# Fitting an antibody to an IrrE-like domain

A tyrosine, on a loop just ahead of a β-strand, is the landmark of this site on an IrrE N-terminal-like domain-containing protein. The starting binder, an antibody Fv, surrounds it with its CDR-H2 and CDR-H3 loops, near helices rich in histidines and acidic residues. Every structure and outcome here is a model's prediction, and none comes from an experiment.

Target sequence: MQKLMEHAALLGCRVYFLPLHEGMYGYLATGQDVVINSRLPEGFQREVLAHELGHVHYGHDLRTRHDSPRDETRADMYAARLLIEPIEYAIAESLHDGCHPSIAGELRVSRKMLKIWLQWMKGKAA

Starting design: VH: QVQLVQSGGEVKKPGASVKVSCKASGYISKYSYFSWVRQAPGQGLEWMGWISLYNDKTKYAQKVQGRVSMTIDTHTSTANMELRSLRSDDTAVYYCAKGSAYASGGSDDYGMGVWGQGTTVTVSS VL: DVVMTQSPLSLPVTLGQPASISCRSSQSLSFGNIPLLLSWFQQRPGQSPRRLIYKVSNRSSGVPDRFSGSGSGTDFTLKISRVEAEDVGVYYCMQSLLSPLTFGGGTKVEIK

Predicted structure:
């Protein structure tokens, strides 16, 4: 969490943790005010924050745009890069003999987030 | 802009079931959720529940709990709502509406920004 | 559940004059200065609802600027600066902060 809050500060963001209905993970109140659902598990709150910082980084304008599949994919990939360091991945992979669920547990991320990160790494290596 | 297209109107007898479909025309975020809202003749809007595309989690309004099932077919981007054990007071226009778990990708994400055209369900003996 | 109470239930207005619709929640919908998930919908006769306002005061795309929203805490207002014939219909507020999602009872706008 500390690393993500430092990244939010570098982007000029203010982060708020508020109780929201169960269907909502987070939203941008403004382009720089990030709201995270405090009712989510702490580990998932980190993933939500990282995802929202992706939207801030790419400057997604909520008032003038409709849903964009590219915007959500970009935010997810940005989040994966914030949450997973390549060196930490390499150590976790070695410790767990390539077992993805064990690697995700070691890295304290969801398996979905690890999958997104691995897809990004494959595209980069190719 | 995404459009929500609903199935056609139906006439049912008390005790029967009805299934209303809602297909998203165009692309929707994997973090979308679909809400179902109904409106009895001459009455206001009543929220029935929602279902998440991302994890299939549902929440149903207490009034219909136990009689309603909501599902999503992710391959066709189609939400379905089934209401069982129909009564005459279930006569209404049934709407689907879309929101998102991440209300950050566009204005449509903020609470029912996109609505279907409605499906009239008439329950009569 | 958060109860949303609208007033008036019926609002006859003269063309070109302002109109104001009130919505009150049974619980505070404010967290400091953070815009909340309070929306306004218009339902013209025979049509599905259309969202006019989200996050208290943001107009949806294509909504004329004669529509404005304001409020905080438990009290919210939709204003139409100059009513036009096409504004006839029923207006609903809705909160989407807490589950279950709840609507106000509606305000029917009619031309005198």

Binder residues are marked HC (heavy chain) or LC (light chain), and unmarked residues belong to the target. Numbering is sequential along each chain and follows no antibody scheme. Each mutant is built on the best design so far and compared with it.

## 1. HC positions 31 and 103

Q: Would you keep or drop a mutant with Y to P at HC position 31 and A to S at HC position 103?

A: Drop it; predicted binding suffers badly. In CDR-H1, HC Y31 lies against H51 and D76 and hydrogen-bonds to D76. Proline has no donor and touches Y25 instead, and the neighboring salt bridge from HC K30 to D76 disappears. In CDR-H3, HC A103 rests on M24 and Y27 and makes a backbone hydrogen bond with G26, whereas serine only grazes the area. Both loops lose their hold, so either mutation could be responsible.

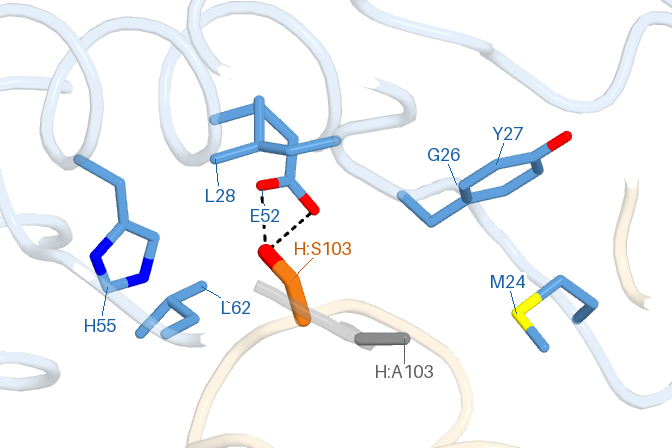
A to S at HC position 103 near M24, G26 and Y27, with the old side chain gray, the new one orange and target residues blue. Here and below, any dashes link polar atoms that lie close in one sampled model; the text follows the consensus of the predictions, so the two can differ.

## 2. HC positions 33 and 107

Q: If we change Y to Q at HC position 33 and S to D at HC position 107, do we lose affinity?

A: No, predicted affinity holds. HC 33, in CDR-H1, trades a ring resting on H21 for a hydrogen bond to the G23 backbone, plausibly an even exchange. HC 107, in CDR-H3, merely brushes R65 before and T64 after. The starting design stays in place.

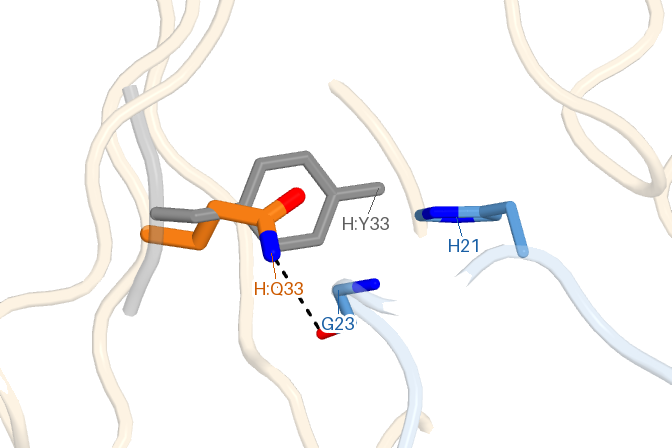
Y to Q at HC position 33, with H21 and G23.

## 3. HC position 101

Q: Suppose someone swapped A to H at HC position 101. Would that be an upgrade for binding?

A: Yes, a predicted upgrade. This CDR-H3 alanine touches Y25 and pairs its backbone with Y25 and G26. Histidine retains all that, while also lying against G23 and hydrogen-bonding to its backbone. Glycine leaves its main chain accessible, which probably suits a compact polar ring. This becomes the best design so far.

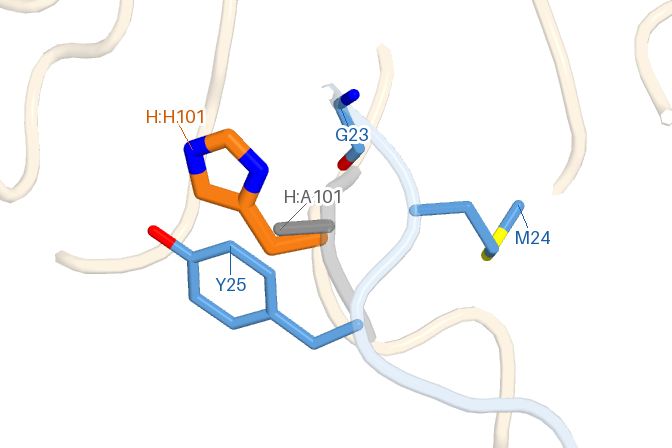
A to H at HC position 101, with G23, M24 and Y25.

## 4. HC position 54

Q: Would you keep or drop Y to F at HC position 54?

A: Either way; computed binding hardly shifts. Both rings at this CDR-H2 position sit against Y25 and K112, with the same backbone hydrogen bond to K112, so the hydroxyl seems dispensable. The mutation is not carried forward.

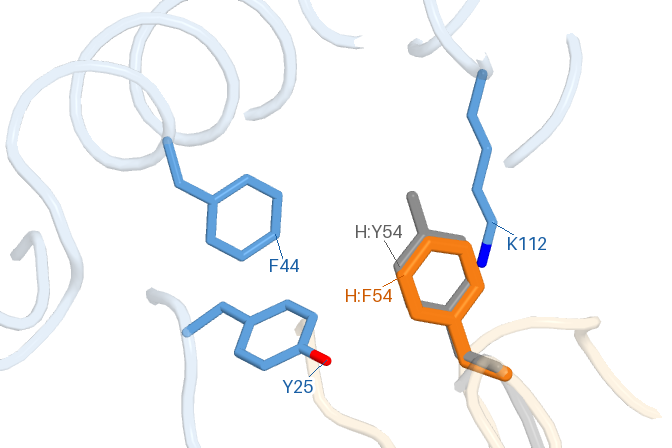
Y to F at HC position 54, with Y25, F44 and K112.

## 5. HC position 101

Q: If we change H to Y at HC position 101, do we lose affinity?

A: Yes, predicted affinity falls sharply. Histidine fits against G23 and Y25, but with tyrosine the complex cannot be placed reliably, so there are no new contacts to interpret. Since alanine and histidine both fit, the longer ring may be too big for a spot where the backbones meet. HC H101 stays.

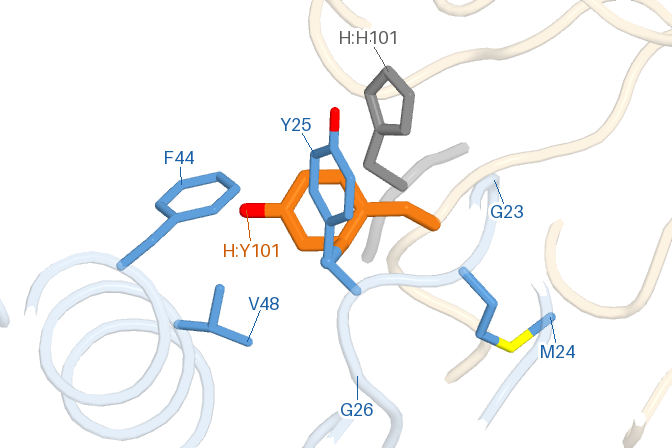
H to Y at HC position 101, with G23, Y25, G26, F44 and V48.

## 6. HC positions 53 and 104

Q: Suppose someone swapped L to K at HC position 53 and S to Y at HC position 104. Would binding get an upgrade?

A: Yes, the prediction improves. In CDR-H3, HC S104 touches L28 and H55 and hydrogen-bonds to E52. Tyrosine gives up that bond but extends to H60 and H66, offering a broad, uncharged face to a cluster of histidines. This seems to outweigh the loss of a salt bridge from HC K59 to E22. HC 53, in CDR-H2, has no consistent target contact as either residue, so the tyrosine is the likelier cause, though the pair is not separated. Both mutations enter the best design so far.

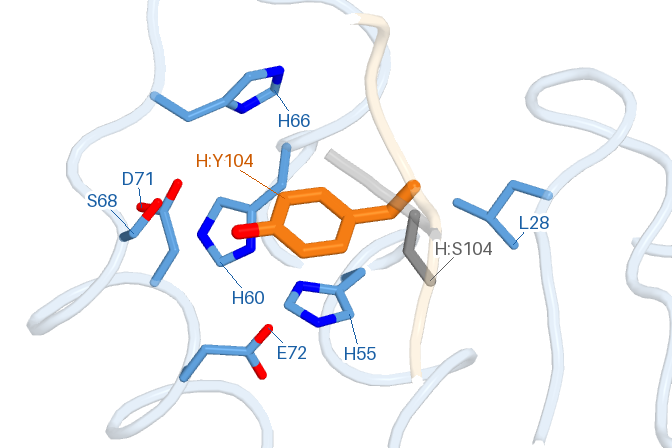
S to Y at HC position 104, with L28, H55, H60 and H66.

## 7. HC position 105 and LC position 101

Q: Would you keep or drop G to L at HC position 105 together with L to Q at LC position 101?

A: Drop them; modelled binding suffers. HC G105 skims H66, and leucine gains only glancing contact with L28, A29, D61 and R63. LC 101, in CDR-L3, touches H21 either way. Meanwhile HC A103 and HC Y110 come off Y27, and HC Y110 loses its hydrogen bond to the L28 backbone. CDR-H3 may need glycine's flexibility here, but the LC mutation could also contribute.

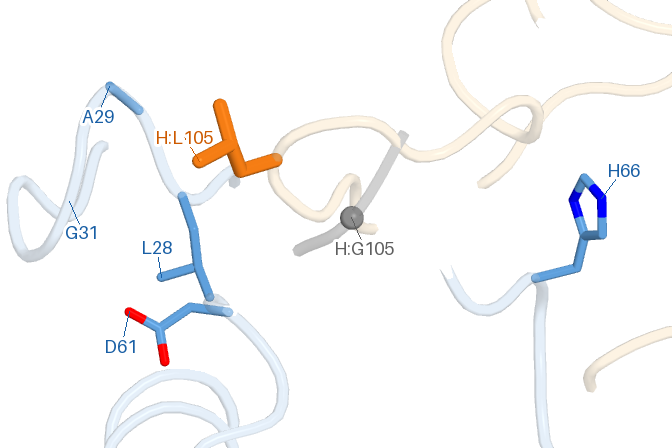
G to L at HC position 105, with L28, A29, D61 and H66.

## 8. HC positions 33 and 54

Q: If we change Y to L at HC position 33 and Y to F at HC position 54, do we lose affinity?

A: No, expected affinity is about the same. HC Y33 now rests on G23, and leucine does likewise. HC F54 stays against Y25 and K112, although its backbone hydrogen bond to K112 is gone. Nonpolar contact seems sufficient for this pair, but neither mutation is adopted.

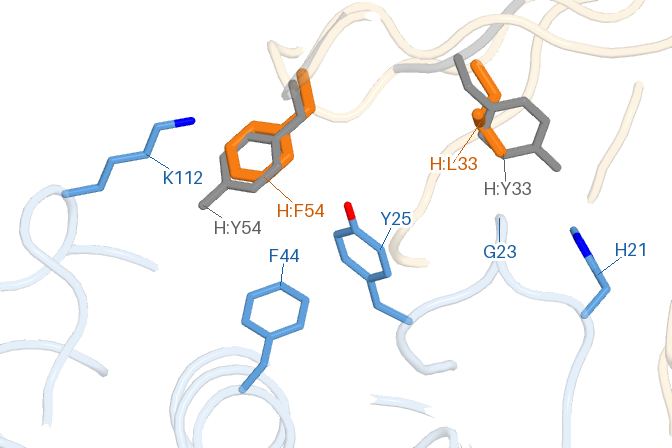
Y to L at HC position 33 and Y to F at HC position 54, with G23, Y25 and K112.

## 9. HC positions 54 and 103

Q: Suppose someone swapped Y to F at HC position 54 and A to S at HC position 103. Is that an upgrade for binding?

A: No, a predicted downgrade. HC F54 preserves its contacts and adds F44. HC S103 retains the backbone bonds to G26 and L28 and the contact with Y27, but loses M24, and LC K55 no longer bonds to the A29 backbone. Phenylalanine was tolerated in mutants 4 and 8, so suspicion falls on serine, whose hydroxyl may suit this nonpolar niche poorly. Both are discarded.

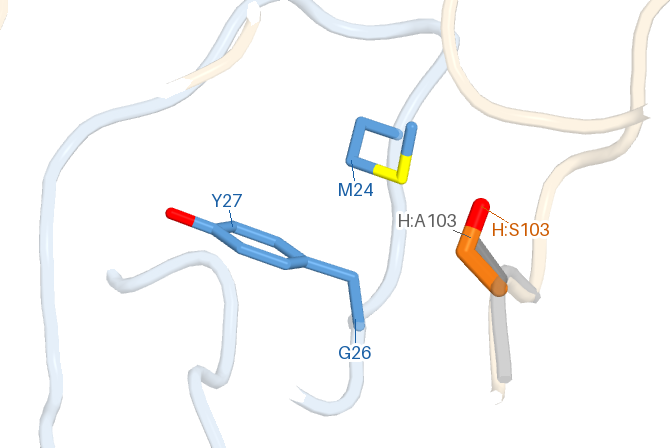
A to S at HC position 103, with M24, G26 and Y27.

## 10. HC positions 54 and 104

Q: Would you keep or drop Y to H at HC position 54 with Y to E at HC position 104?

A: Drop them; predicted binding weakens. HC H54 hydrogen-bonds to Y25 and gains F44, but no longer lies against K112. HC E104 hydrogen-bonds to H55 and touches L62, yet gives up the ring's broad contact and brings negative charge near E52 and E72. Backbone bonds from HC H101 to G26 and HC A103 to L28 also vanish. Repulsion is a plausible cause, though this pair alone cannot establish it.

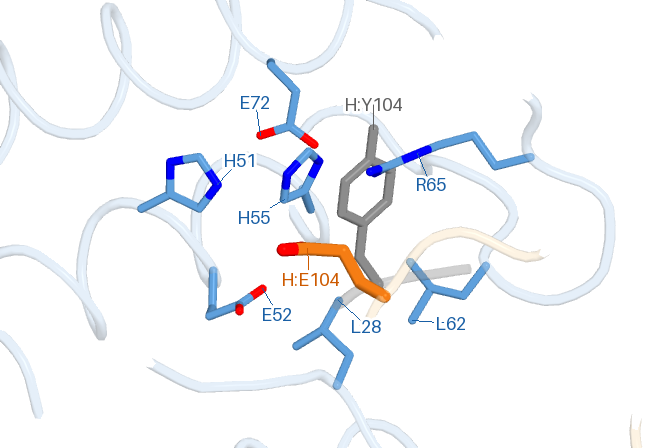
Y to E at HC position 104, with E52, H55, L62 and E72.

## 11. LC position 31

Q: If we change F to Y at LC position 31, do we lose affinity?

A: No, computed affinity is kept. Either ring at this CDR-L1 position rests on L18, and the hydroxyl finds no partner. Contacts appear elsewhere, from HC K59 and LC S99 to E22, without a clear benefit. LC F31 stays.

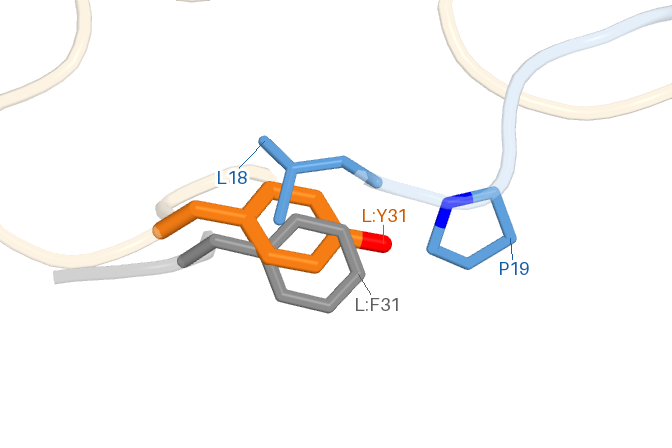
F to Y at LC position 31, with L18 and P19.

## 12. HC position 106

Q: Suppose someone swapped G to S at HC position 106. Would that upgrade binding?

A: No, the prediction is more of a wash. Glycine at this CDR-H3 position brushes H66, and serine brushes R63 as well. There appears to be room for a small side chain but little for it to grip, and glycine is retained.

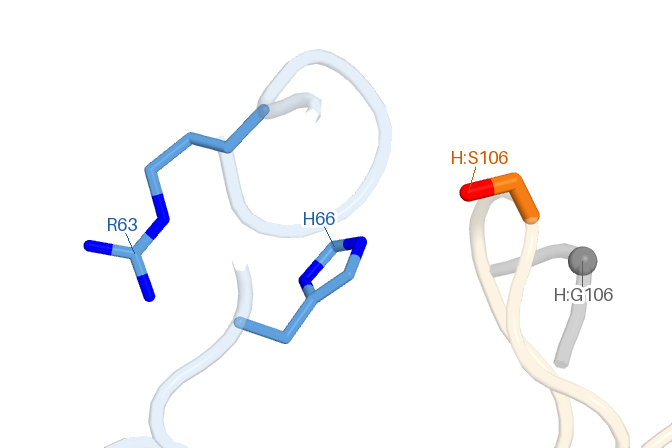
G to S at HC position 106, with R63 and H66.

## 13. LC position 97

Q: Would you keep or drop L to V at LC position 97?

A: Either way; modelled binding stays level. This CDR-L3 residue holds H21 through a backbone-to-backbone hydrogen bond, which valine makes just as leucine does. The best design so far is unchanged.

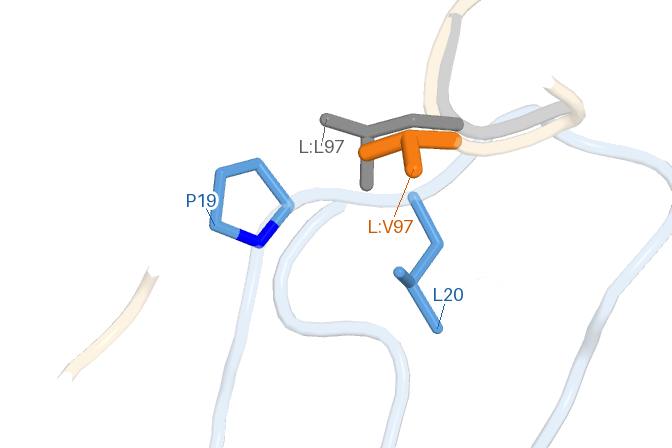
L to V at LC position 97, with P19 and L20.

## 14. LC position 35

Q: If we change P to S at LC position 35, do we lose affinity?

A: No, predicted affinity is much the same. The backbone of this CDR-L1 residue hydrogen-bonds to Y27 in both cases. Serine exchanges proline's contact with A29 for a hydrogen bond to T30, apparently a fair trade. Proline remains.

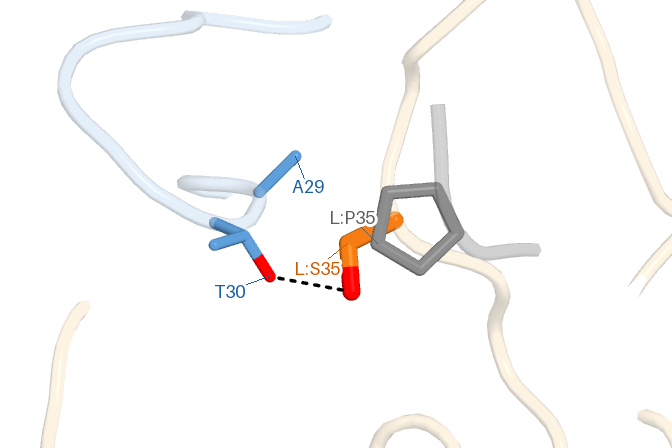
P to S at LC position 35, with A29 and T30.

## 15. HC position 33 and LC position 31

Q: Suppose someone swapped Y to L at HC position 33 and F to Y at LC position 31. Would binding get an upgrade?

A: No, a downgrade in the prediction. Locally little seems amiss: HC L33 still touches G23, and LC Y31 stays on L18 while adding contact with P19 and a hydrogen bond to its backbone. Elsewhere, HC H101 loses its backbone bond with G26, HC Y104 leaves H60, and HC Y31 leaves E72. Each mutation was tolerated earlier, in mutants 8 and 11, so together they may shift how the antibody sits. The pair is set aside.

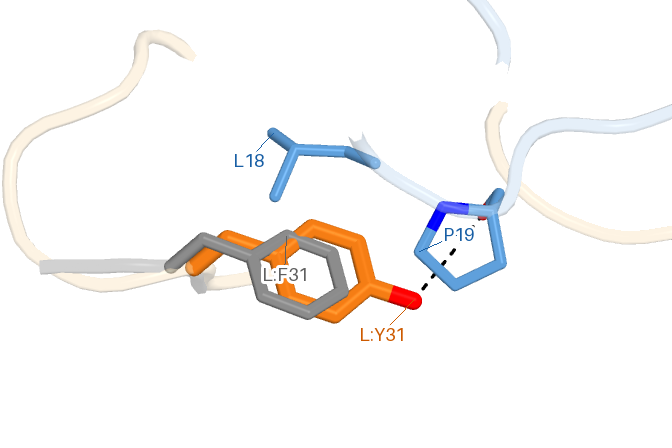
F to Y at LC position 31, with L18 and P19.

## 16. HC position 104

Q: Would you keep or drop Y to E at HC position 104 on its own?

A: Drop it; expected binding suffers. Tyrosine's spread across L28, H55, H60 and H66 shrinks to a hydrogen bond with H55, and the carboxylate again sits near E52 and E72. HC A103 and HC Y110 both lose their bonds to the L28 backbone. This mutation is therefore enough to cause a predicted loss, probably through both repulsion and the missing ring.

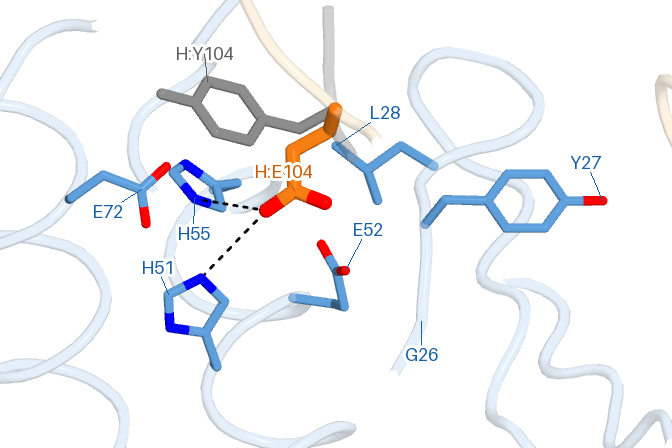
Y to E at HC position 104, with L28, E52, H55 and E72.

## The resulting design

The best design overall is mutant 6, which carries A to H at HC position 101, L to K at HC position 53 and S to Y at HC position 104. It is predicted to bind better than the starting design, and its interface is modelled with confidence.

Final design: VH: QVQLVQSGGEVKKPGASVKVSCKASGYISKYSYFSWVRQAPGQGLEWMGWISKYNDKTKYAQKVQGRVSMTIDTHTSTANMELRSLRSDDTAVYYCAKGSHYAYGGSDDYGMGVWGQGTTVTVSS VL: DVVMTQSPLSLPVTLGQPASISCRSSQSLSFGNIPLLLSWFQQRPGQSPRRLIYKVSNRSSGVPDRFSGSGSGTDFTLKISRVEAEDVGVYYCMQSLLSPLTFGGGTKVEIK

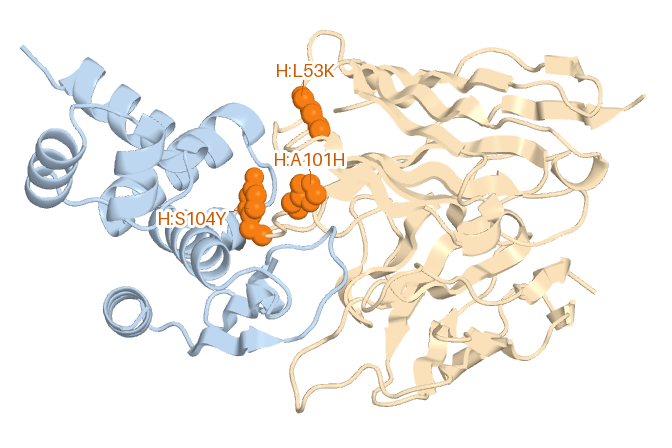
The whole final complex, with the target pale blue, the binder pale orange and side chains that differ from the start as orange spheres.

## What this target wants

The predictions favor a CDR-H3 that pairs its backbone with Y25, G26 and L28. Along it, they favor histidine at HC 101 to reach G23, a small nonpolar residue at HC 103 against M24 and Y27, and an uncharged aromatic at HC 104 among the target's histidines. HC Y102 and HC Y110 add packing, though neither is varied here.

Around that core, HC K30 and HC Y31 hold D76, and HC 54 presents a tyrosine or phenylalanine ring to Y25 and K112. LC 31, 35 and 97 each accept the modest change tried, as does HC 106, but none yields a predicted gain.

The predictions argue against tyrosine at HC 101 and against negative charge at HC 104, beside E52 and E72. Serine at HC 103, proline at HC 31 and leucine at HC 105 are also suspect, although each appears only alongside another mutation. Even mutations that look harmless apart can lower predicted binding together, so combinations need their own check.